Side-chain replacements in a minibinder against a Deinococcus HigB family toxin

The starting design was a 93-residue minibinder that laid its first and fourth helices across strands and neighbouring segments of its target, a HigB family toxin from a Deinococcus type II toxin-antitoxin system.

Starting binder: VNPNEYLRRAAQRQNARSARRAVRAALAFVRASARASGRDYSGFLRKIRRVGRRIERAIRRGLSSRRGRAELRRLLNQLTTVAMDFQNHIDNQ

Target: MMTICHHVCMPMNVIAWKKLKTFADRYPDALEPLDHWYKLARKANYTSFADVKEDFGSADWVGGYIVFNIGGNKYRLIVFPNFEGKRLLVEAIFTHKEYDAWKP

In silico complex, binder last:
Amino acid sequence: MMTICHHVCMPMNVIAWKKLKTFADRYPDALEPLDHWYKLARKANYTSFADVKEDFGSADWVGGYIVFNIGGNKYRLIVFPNFEGKRLLVEAIFTHKEYDAWKP
Amino acid sequence: VNPNEYLRRAAQRQNARSARRAVRAALAFVRASARASGRDYSGFLRKIRRVGRRIERAIRRGLSSRRGRAELRRLLNQLTTVAMDFQNHIDNQ
Repeated sequence: MMTICHHVCMPMNVIAWKKLKTFADRYPDALEPLDHWYKLARKANYTSFADVKEDFGSADWVGGYIVFNIGGNKYRLIVFPNFEGKRLLVEAIFTHKEYDAWKP
Repeated sequence: VNPNEYLRRAAQRQNARSARRAVRAALAFVRASARASGRDYSGFLRKIRRVGRRIERAIRRGLSSRRGRAELRRLLNQLTTVAMDFQNHIDNQ
């Protein structure tokens, strides 16, 4: 019986992460910071945005999305979370300029 | 149609109208994906329809109570999970 540990022990399932590889093909300096983000996020057990912010102090909550800073201030990673379902859906990744034009 | 906007809005508003729109958007997305690819996604359609029926029952029972609203919130999380699993599925095709 695994009921007691079911929600606490489950790591996050990061969905649509292939978008990150495609972005890094165009922007090679994003590769290492995106890989770092992915490795940390996929091992984490986030129950709320507060848990996310402990790992990623510069993360913001914007209109139901989590916005991460990647590569200093060069890139913005947009994630749609489902904390109860233990999923982080990669919605988009933008350059700083593209993010300035983005409206959630 | 991208269902994520509808799912996000339903999670925020937690009312009958937004919930019904989210179910329709999720179904439309799976159907459009099937048409574009020629692939059989009937399993995902059945999962979404099942959650949709539960959502409709929760709405009919009433959303004025704390229990009713909590049940709707739980079902919307389930809908979002199935929709995200579908997006993951087609991304790995």

Both helices met target Phe80. Helix 1 also reached target Gly63, Gly64, Tyr65 and Glu91, while helix 4 ran from target Asn82 and Glu84, past Arg87 and Leu89, to Ile15, Ala16 and Lys18. All structures and outcomes here were predicted by a model, and experiments might show otherwise. Each candidate carried replacements in the binder and was compared with the best design so far, the reference, from which it was made.

(1) The first candidate was p.Thr81Ser + p.Met84Tyr, in helix 4. Thr81 had hydrogen-bonded to target Asn82 and touched Arg87, and Met84 had rested among target Phe80, Asn82, Arg87 and Leu89. By the model, this candidate was far less likely to bind. It could not be placed reliably, perhaps because a rigid ring suited the site less well than flexible methionine, although the serine may have contributed.

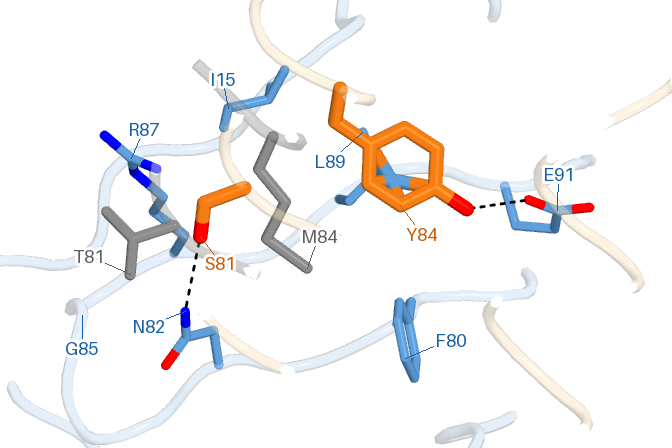
Binder p.Thr81Ser + p.Met84Tyr, with old side chains in gray and new ones in orange, near target Phe80, Asn82, Arg87 and Leu89 in blue. In every panel, a dashed line is a polar contact in that particular model; the text counts only contacts that most of the models share.

(2) In p.Gln87Val + p.Asn92Asp, the original helix 4 residues had only grazed target Leu89 and Lys18, respectively. Binding was predicted to be much less likely, and no dependable arrangement emerged. Such marginal contacts did not explain so large a loss.

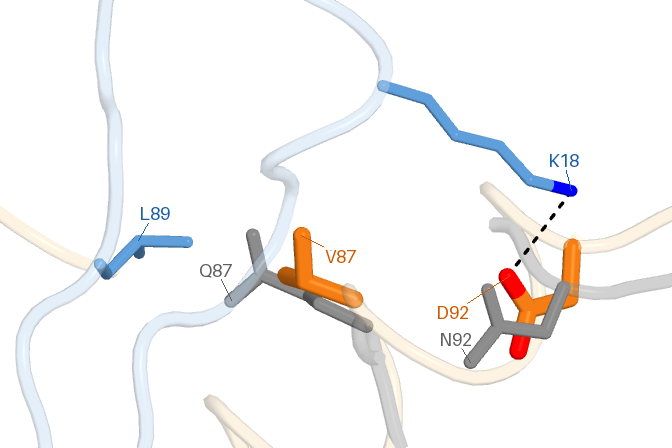
Binder p.Gln87Val + p.Asn92Asp with target Lys18 and Leu89.

(3) The pair p.Asp85Asn + p.Asp91Asn neutralized two acids on helix 4. Asp85 had formed a salt bridge with target Arg87, while Asp91 had touched target Ala16 and hydrogen-bonded through its backbone to Lys18. The model rated the candidate far less likely to bind and left its position uncertain. Negative charge probably mattered beside these basic target residues.

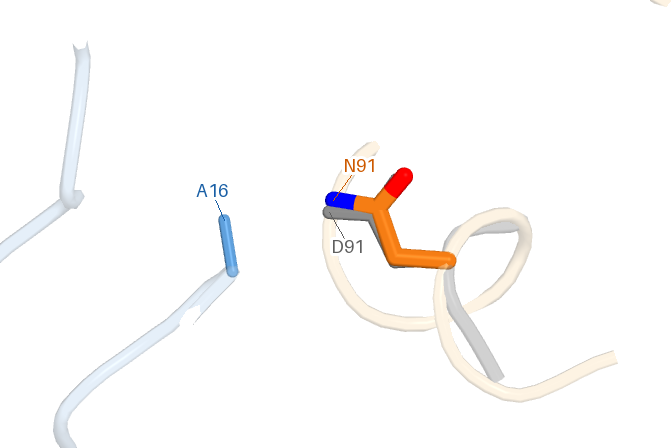
Binder p.Asp91Asn overlaid on the reference pose, beside target Ala16.

(4) The replacements p.Arg8Ile + p.Asp85Gln involved both helices. Arg8 had hydrogen-bonded to the backbone of target Gly63 and lain along Gly64, Tyr65 and Phe80; binder Asp85 had paired with target Arg87. The predicted likelihood of binding fell steeply, with no reliable complex. Loss of the salt bridge was a plausible cause, as was the bulk of isoleucine close to the helix backbone.

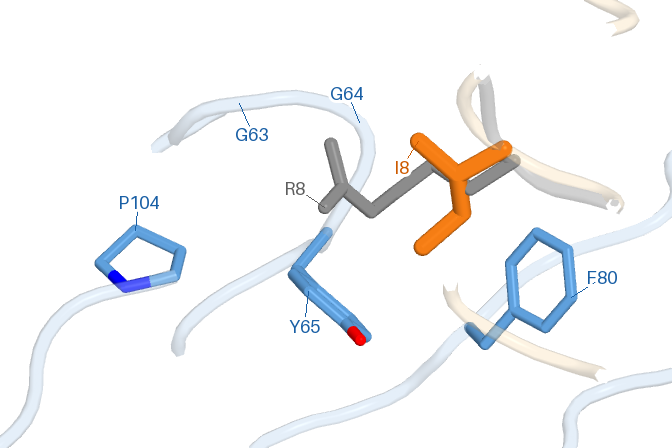
Binder p.Arg8Ile on the reference pose, with target Gly63, Gly64, Tyr65 and Phe80.

(5) Next came p.Gln12Asp + p.Asn77Gln. Gln12 in helix 1 had brushed target Gly63 and Gly64, and Asn77 in helix 4 had hydrogen-bonded to target Asn82 and Glu84. This candidate was much less likely to bind, by the model, which found no convincing placement. The longer amide at position 77 may have overshot its partners, but its effect was not isolated.

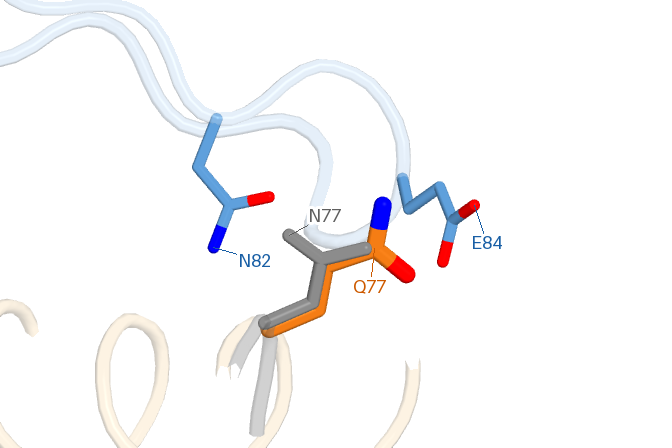
Binder p.Asn77Gln superimposed on the reference pose, near target Asn82 and Glu84.

(6) With p.Arg8Leu + p.Gln12Leu, leucines replaced two polar residues facing the target's Gly63–Gly64 loop, where Arg8 had supplied a hydrogen bond. The model judged binding far less likely and gave no trustworthy pose. Two bulky hydrocarbon groups may have been poor neighbours for the loop's exposed polar backbone.

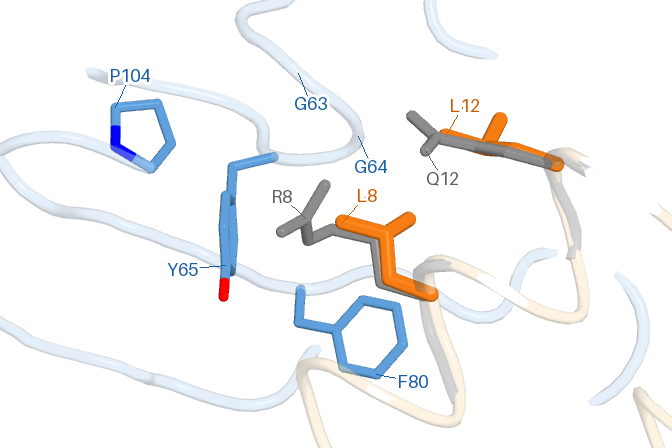
Binder p.Arg8Leu + p.Gln12Leu on the reference pose, with target Gly63, Gly64, Tyr65 and Phe80.

(7) In helix 1, p.Glu5Val + p.Arg8Ala removed a glutamate with no stable target contact and the arginine that spanned target Gly63 to Tyr65 and Phe80. The candidate was more likely to bind, by the model, and became the reference. Ala8 retained contact with target Phe80, and Val5 skimmed target Tyr65 and Pro104. The arginine's hydrogen bond thus appeared dispensable, and alanine may have fitted where isoleucine and leucine had not, though Val5 could have shared the credit.

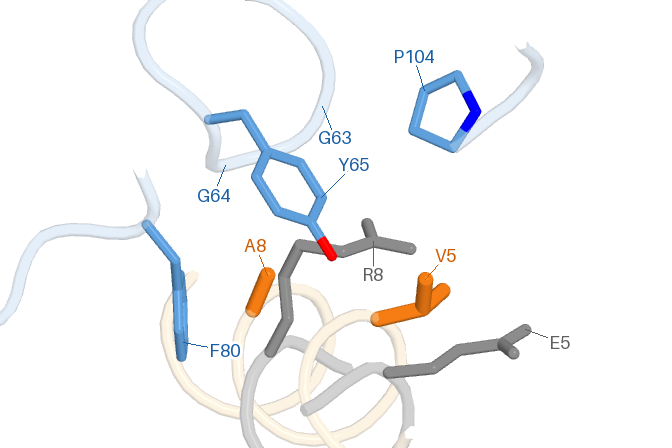
Binder p.Glu5Val + p.Arg8Ala with target Gly63, Tyr65, Phe80 and Pro104.

(8) The pair p.Val5Ala + p.Leu7Phe altered the valine near target Tyr65 and Pro104 and a leucine resting on target Phe80. Predicted binding became less likely. Ala5 made a backbone hydrogen bond to target Tyr65, and Phe7 still met target Phe80, but binder Ala8 no longer did. The larger ring may have held the helix away.

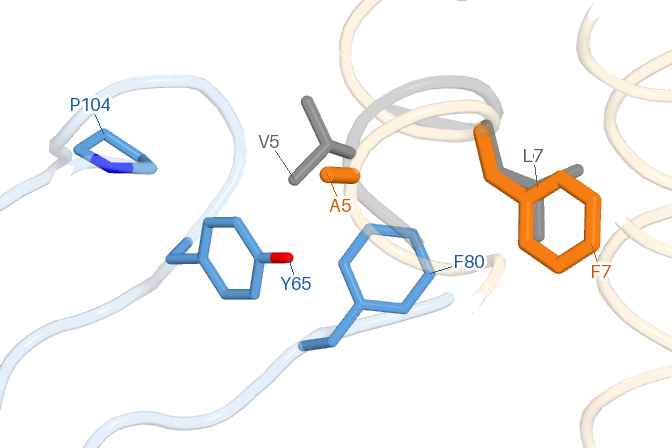
Binder p.Val5Ala + p.Leu7Phe with target Tyr65, Phe80 and Pro104.

(9) In p.Asn2Glu + p.Asn77His, Asn2 of the opening loop had hydrogen-bonded to target Glu91, and Asn77 had engaged target Asn82 and Glu84. By the model, the candidate was far less likely to bind, and its orientation was unresolved. Glu2 may have repelled target Glu91, or histidine may have fitted poorly where the compact amide had sat.

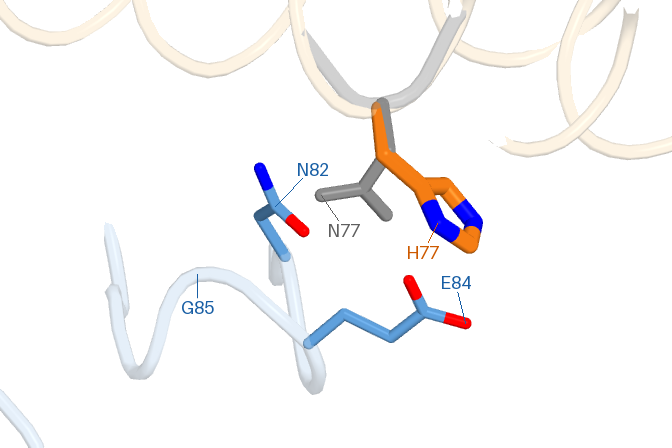
Binder p.Asn77His overlaid on the reference pose, near target Asn82, Glu84 and Gly85.

(10) The replacements p.Ala11Leu + p.Leu72Phe enlarged residues in helices 1 and 4 that had no persistent target contact. The model found this candidate more likely to bind, and both were carried forward. Neither new side chain steadily touched the target, although hydrogen bonding shifted between binder Asn77 and target Asn82, and binder Asp91 gained a bond to the backbone of target Lys18. The contacts gave no direct explanation; better packing within the binder was one possibility.

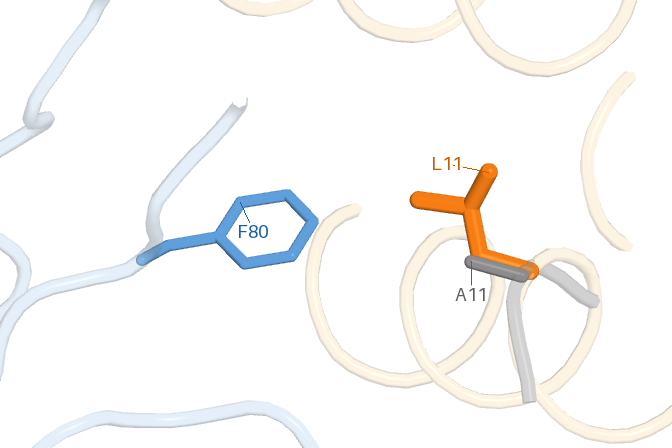
Binder p.Ala11Leu with target Phe80.

(11) The next pair was p.Asn4Ile + p.Val5Tyr. In the reference, Asn4 had touched target Tyr65 and Phe80 and hydrogen-bonded to Glu91, while Val5 had leaned on target Tyr65 and Pro104. Binding was much less likely in the prediction. Ile4 contacted target Tyr65, Phe80, Leu89 and Glu91 without the hydrogen bond, and Tyr5 reached only target Pro104. Binder Asn88 and Asp91 lost bonds to the target backbone, suggesting that the whole binder had shifted.

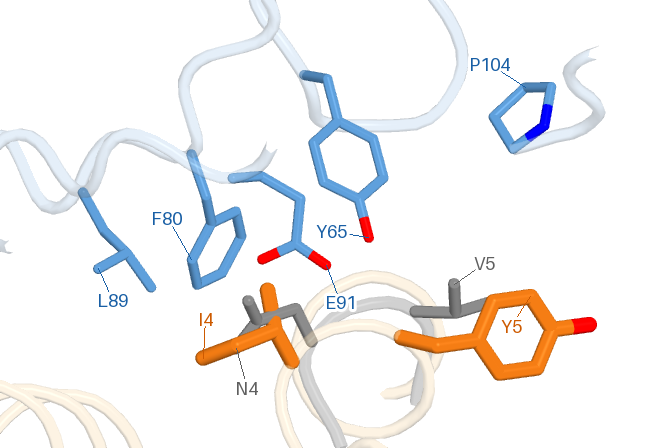
Binder p.Asn4Ile + p.Val5Tyr with target Tyr65, Phe80, Leu89, Glu91 and Pro104.

(12) With p.Val5Tyr + p.Ala8Thr, the same valine was replaced alongside the alanine that touched target Phe80. The candidate was less likely to bind, by the model. Tyr5 found no lasting partner, Thr8 met target Gly64 instead of Phe80, and binder Asn77 and Thr81 lost hydrogen bonds to target Asn82. Added bulk at these helix 1 positions may have disturbed the seating of helix 4.

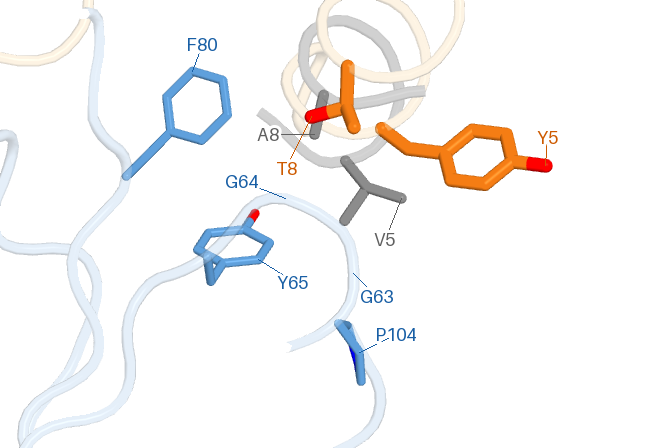
Binder p.Val5Tyr + p.Ala8Thr with target Gly64, Tyr65, Phe80 and Pro104.

(13) In helix 4, p.Met84Tyr + p.Asp91Trp introduced two aromatics. Met84 had contacted target Phe80, Pro81, Asn82, Arg87 and Leu89, and Asp91 had met target Ala16 and the Lys18 backbone. The modelled chance of binding dropped sharply. Tyr84 kept those neighbours except Pro81, while Trp91 lay against target Ala16 and Lys19 without the hydrogen bond. Helix 1 lost contacts with target Tyr65 and Phe80, so the rings may have tilted the binder.

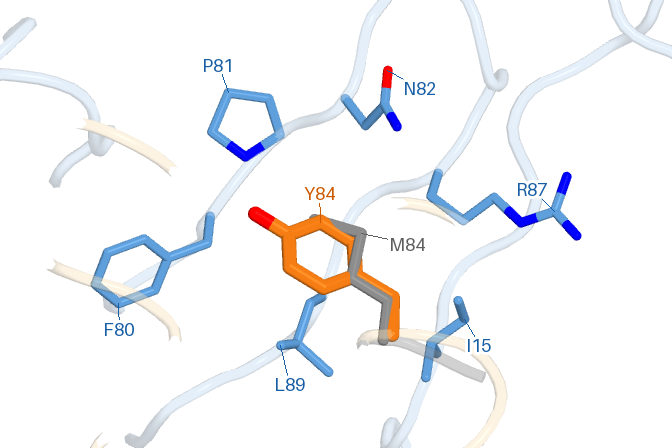
Binder p.Met84Tyr among target Phe80, Pro81, Asn82, Arg87 and Leu89.

(14) The pair p.Met84Val + p.Gln87Ala shortened that methionine and a glutamine lying against target Leu89. The model considered this candidate far less likely to bind. Ala87 still touched target Leu89, but Val84 reached only target Phe80 and Arg87, and binder Asn77 and Asp91 lost hydrogen bonds. Together with the tyrosine candidates, this suggested that position 84 needed both length and flexibility.

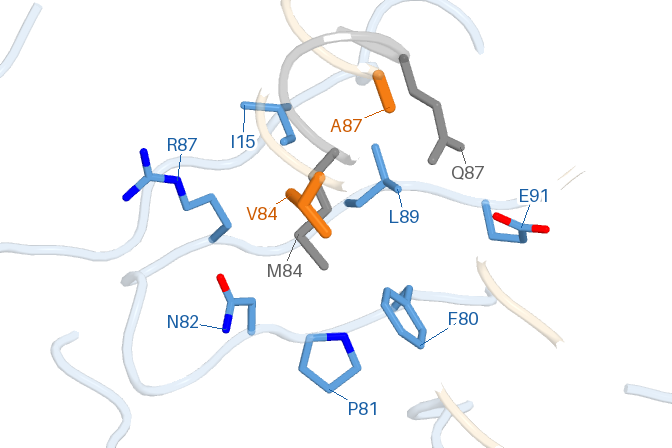
Binder p.Met84Val + p.Gln87Ala with target Phe80, Asn82, Arg87 and Leu89.

(15) In p.Asn4Phe + p.Phe86Leu, Asn4 had contacted target Tyr65, Phe80 and Glu91, whereas Phe86 in helix 4 had no regular target partner. Binding was more likely, by the model, and the candidate became the reference. Phe4 gave up the hydrogen bond to target Glu91 and settled against Phe80 and Leu89. Binder Ala8, Leu11 and Gln12 gained contacts with target Tyr65, Phe80 and Gly63, respectively, while binder Val5 lost its contacts. A flat ring may have suited this hydrophobic patch better than branched isoleucine, although neither was tested alone.

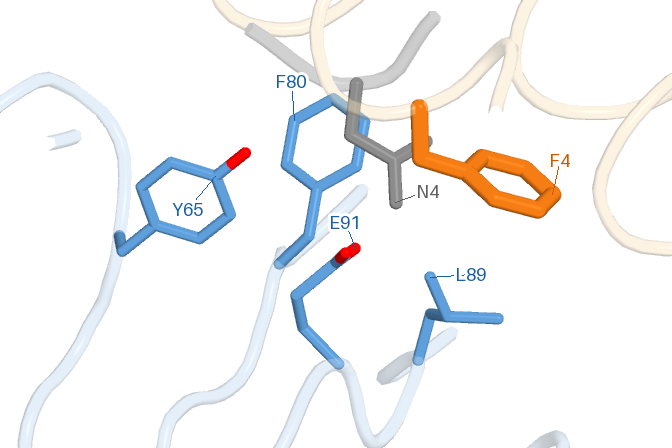
Binder p.Asn4Phe with target Tyr65, Phe80, Leu89 and Glu91.

(16) The replacements p.Arg73Lys + p.Asp91Tyr both lay in helix 4. Arg73 had made no consistent target contact, and Asp91 had hydrogen-bonded to target Ala16 and Lys18. The candidate was predicted to be much less likely to bind. Tyr91 touched target Ala16, Lys18 and Lys19 but made neither bond, suggesting that packing could not substitute for aspartate's polar interactions.

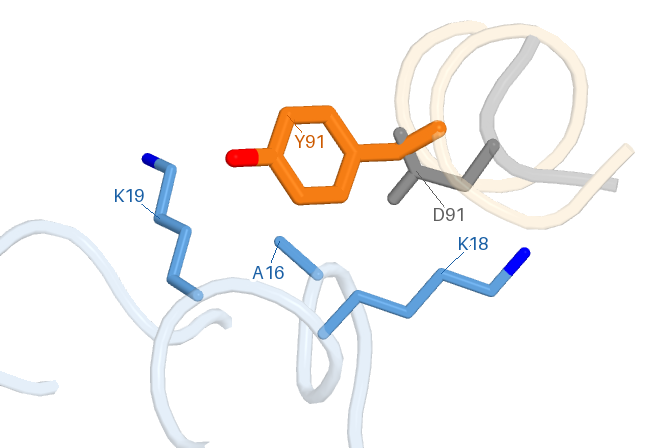
Binder p.Asp91Tyr with target Ala16, Lys18 and Lys19.

(17) In helix 1, p.Leu7Ile + p.Gln12Asn changed the leucine on target Phe80 and the glutamine against target Gly63 and Gly64. By the model, binding was less likely. Ile7 kept its contact, but Asn12 had no stable one, and binder Asn77 lost interactions with target Asn82 and Glu84. The shorter amide probably fell short of the loop, though isoleucine may also have shifted the helix.

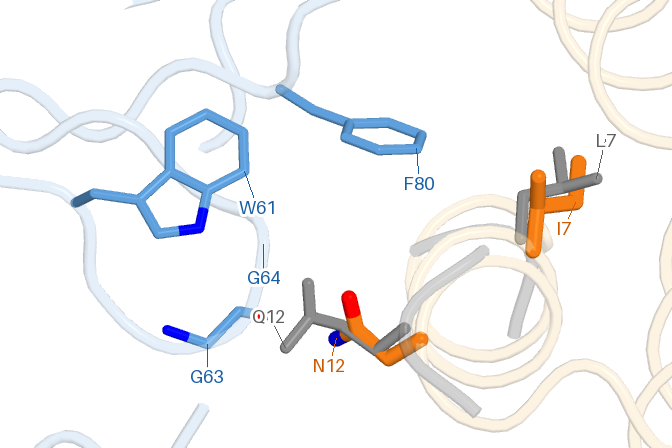
Binder p.Leu7Ile + p.Gln12Asn with target Trp61, Gly63, Gly64 and Phe80.

The best design overall was candidate 15, carrying p.Asn4Phe + p.Glu5Val + p.Arg8Ala + p.Ala11Leu + p.Leu72Phe + p.Phe86Leu. By the model, it was far more likely to bind than the starting design, and its interface was predicted with confidence.

Final binder: VNPFVYLARALQRQNARSARRAVRAALAFVRASARASGRDYSGFLRKIRRVGRRIERAIRRGLSSRRGRAEFRRLLNQLTTVAMDLQNHIDNQ

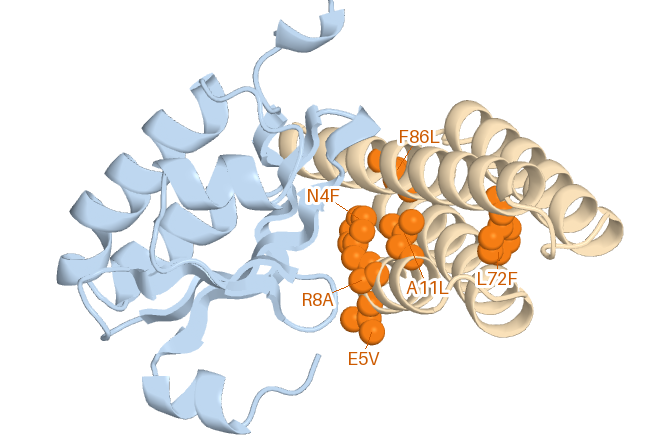
The whole final complex, with the target in pale blue, the binder in pale orange and side chains that differ from the start as orange spheres.

The predictions favored a binder that covered target Phe80 and Leu89 with hydrophobic side chains: an aromatic ring at binder position 4, leucines at 7 and 11, a small alanine at 8 and a flexible methionine at 84, with Thr80 alongside. Around this centre they favored polar partners: binder Asn2 for target Glu91, Gln12 for the target's glycine loop, Asn77 and Thr81 for the region of target Asn82, Asp85 for target Arg87, and Asp91 for target Ala16 and Lys18. They disfavored candidates with tyrosine at binder position 5, branched residues at 8, tyrosine or valine at 84, larger residues at 77, or uncharged residues at 85 or 91. Because replacements always came in pairs, these preferences for single positions remained inferences.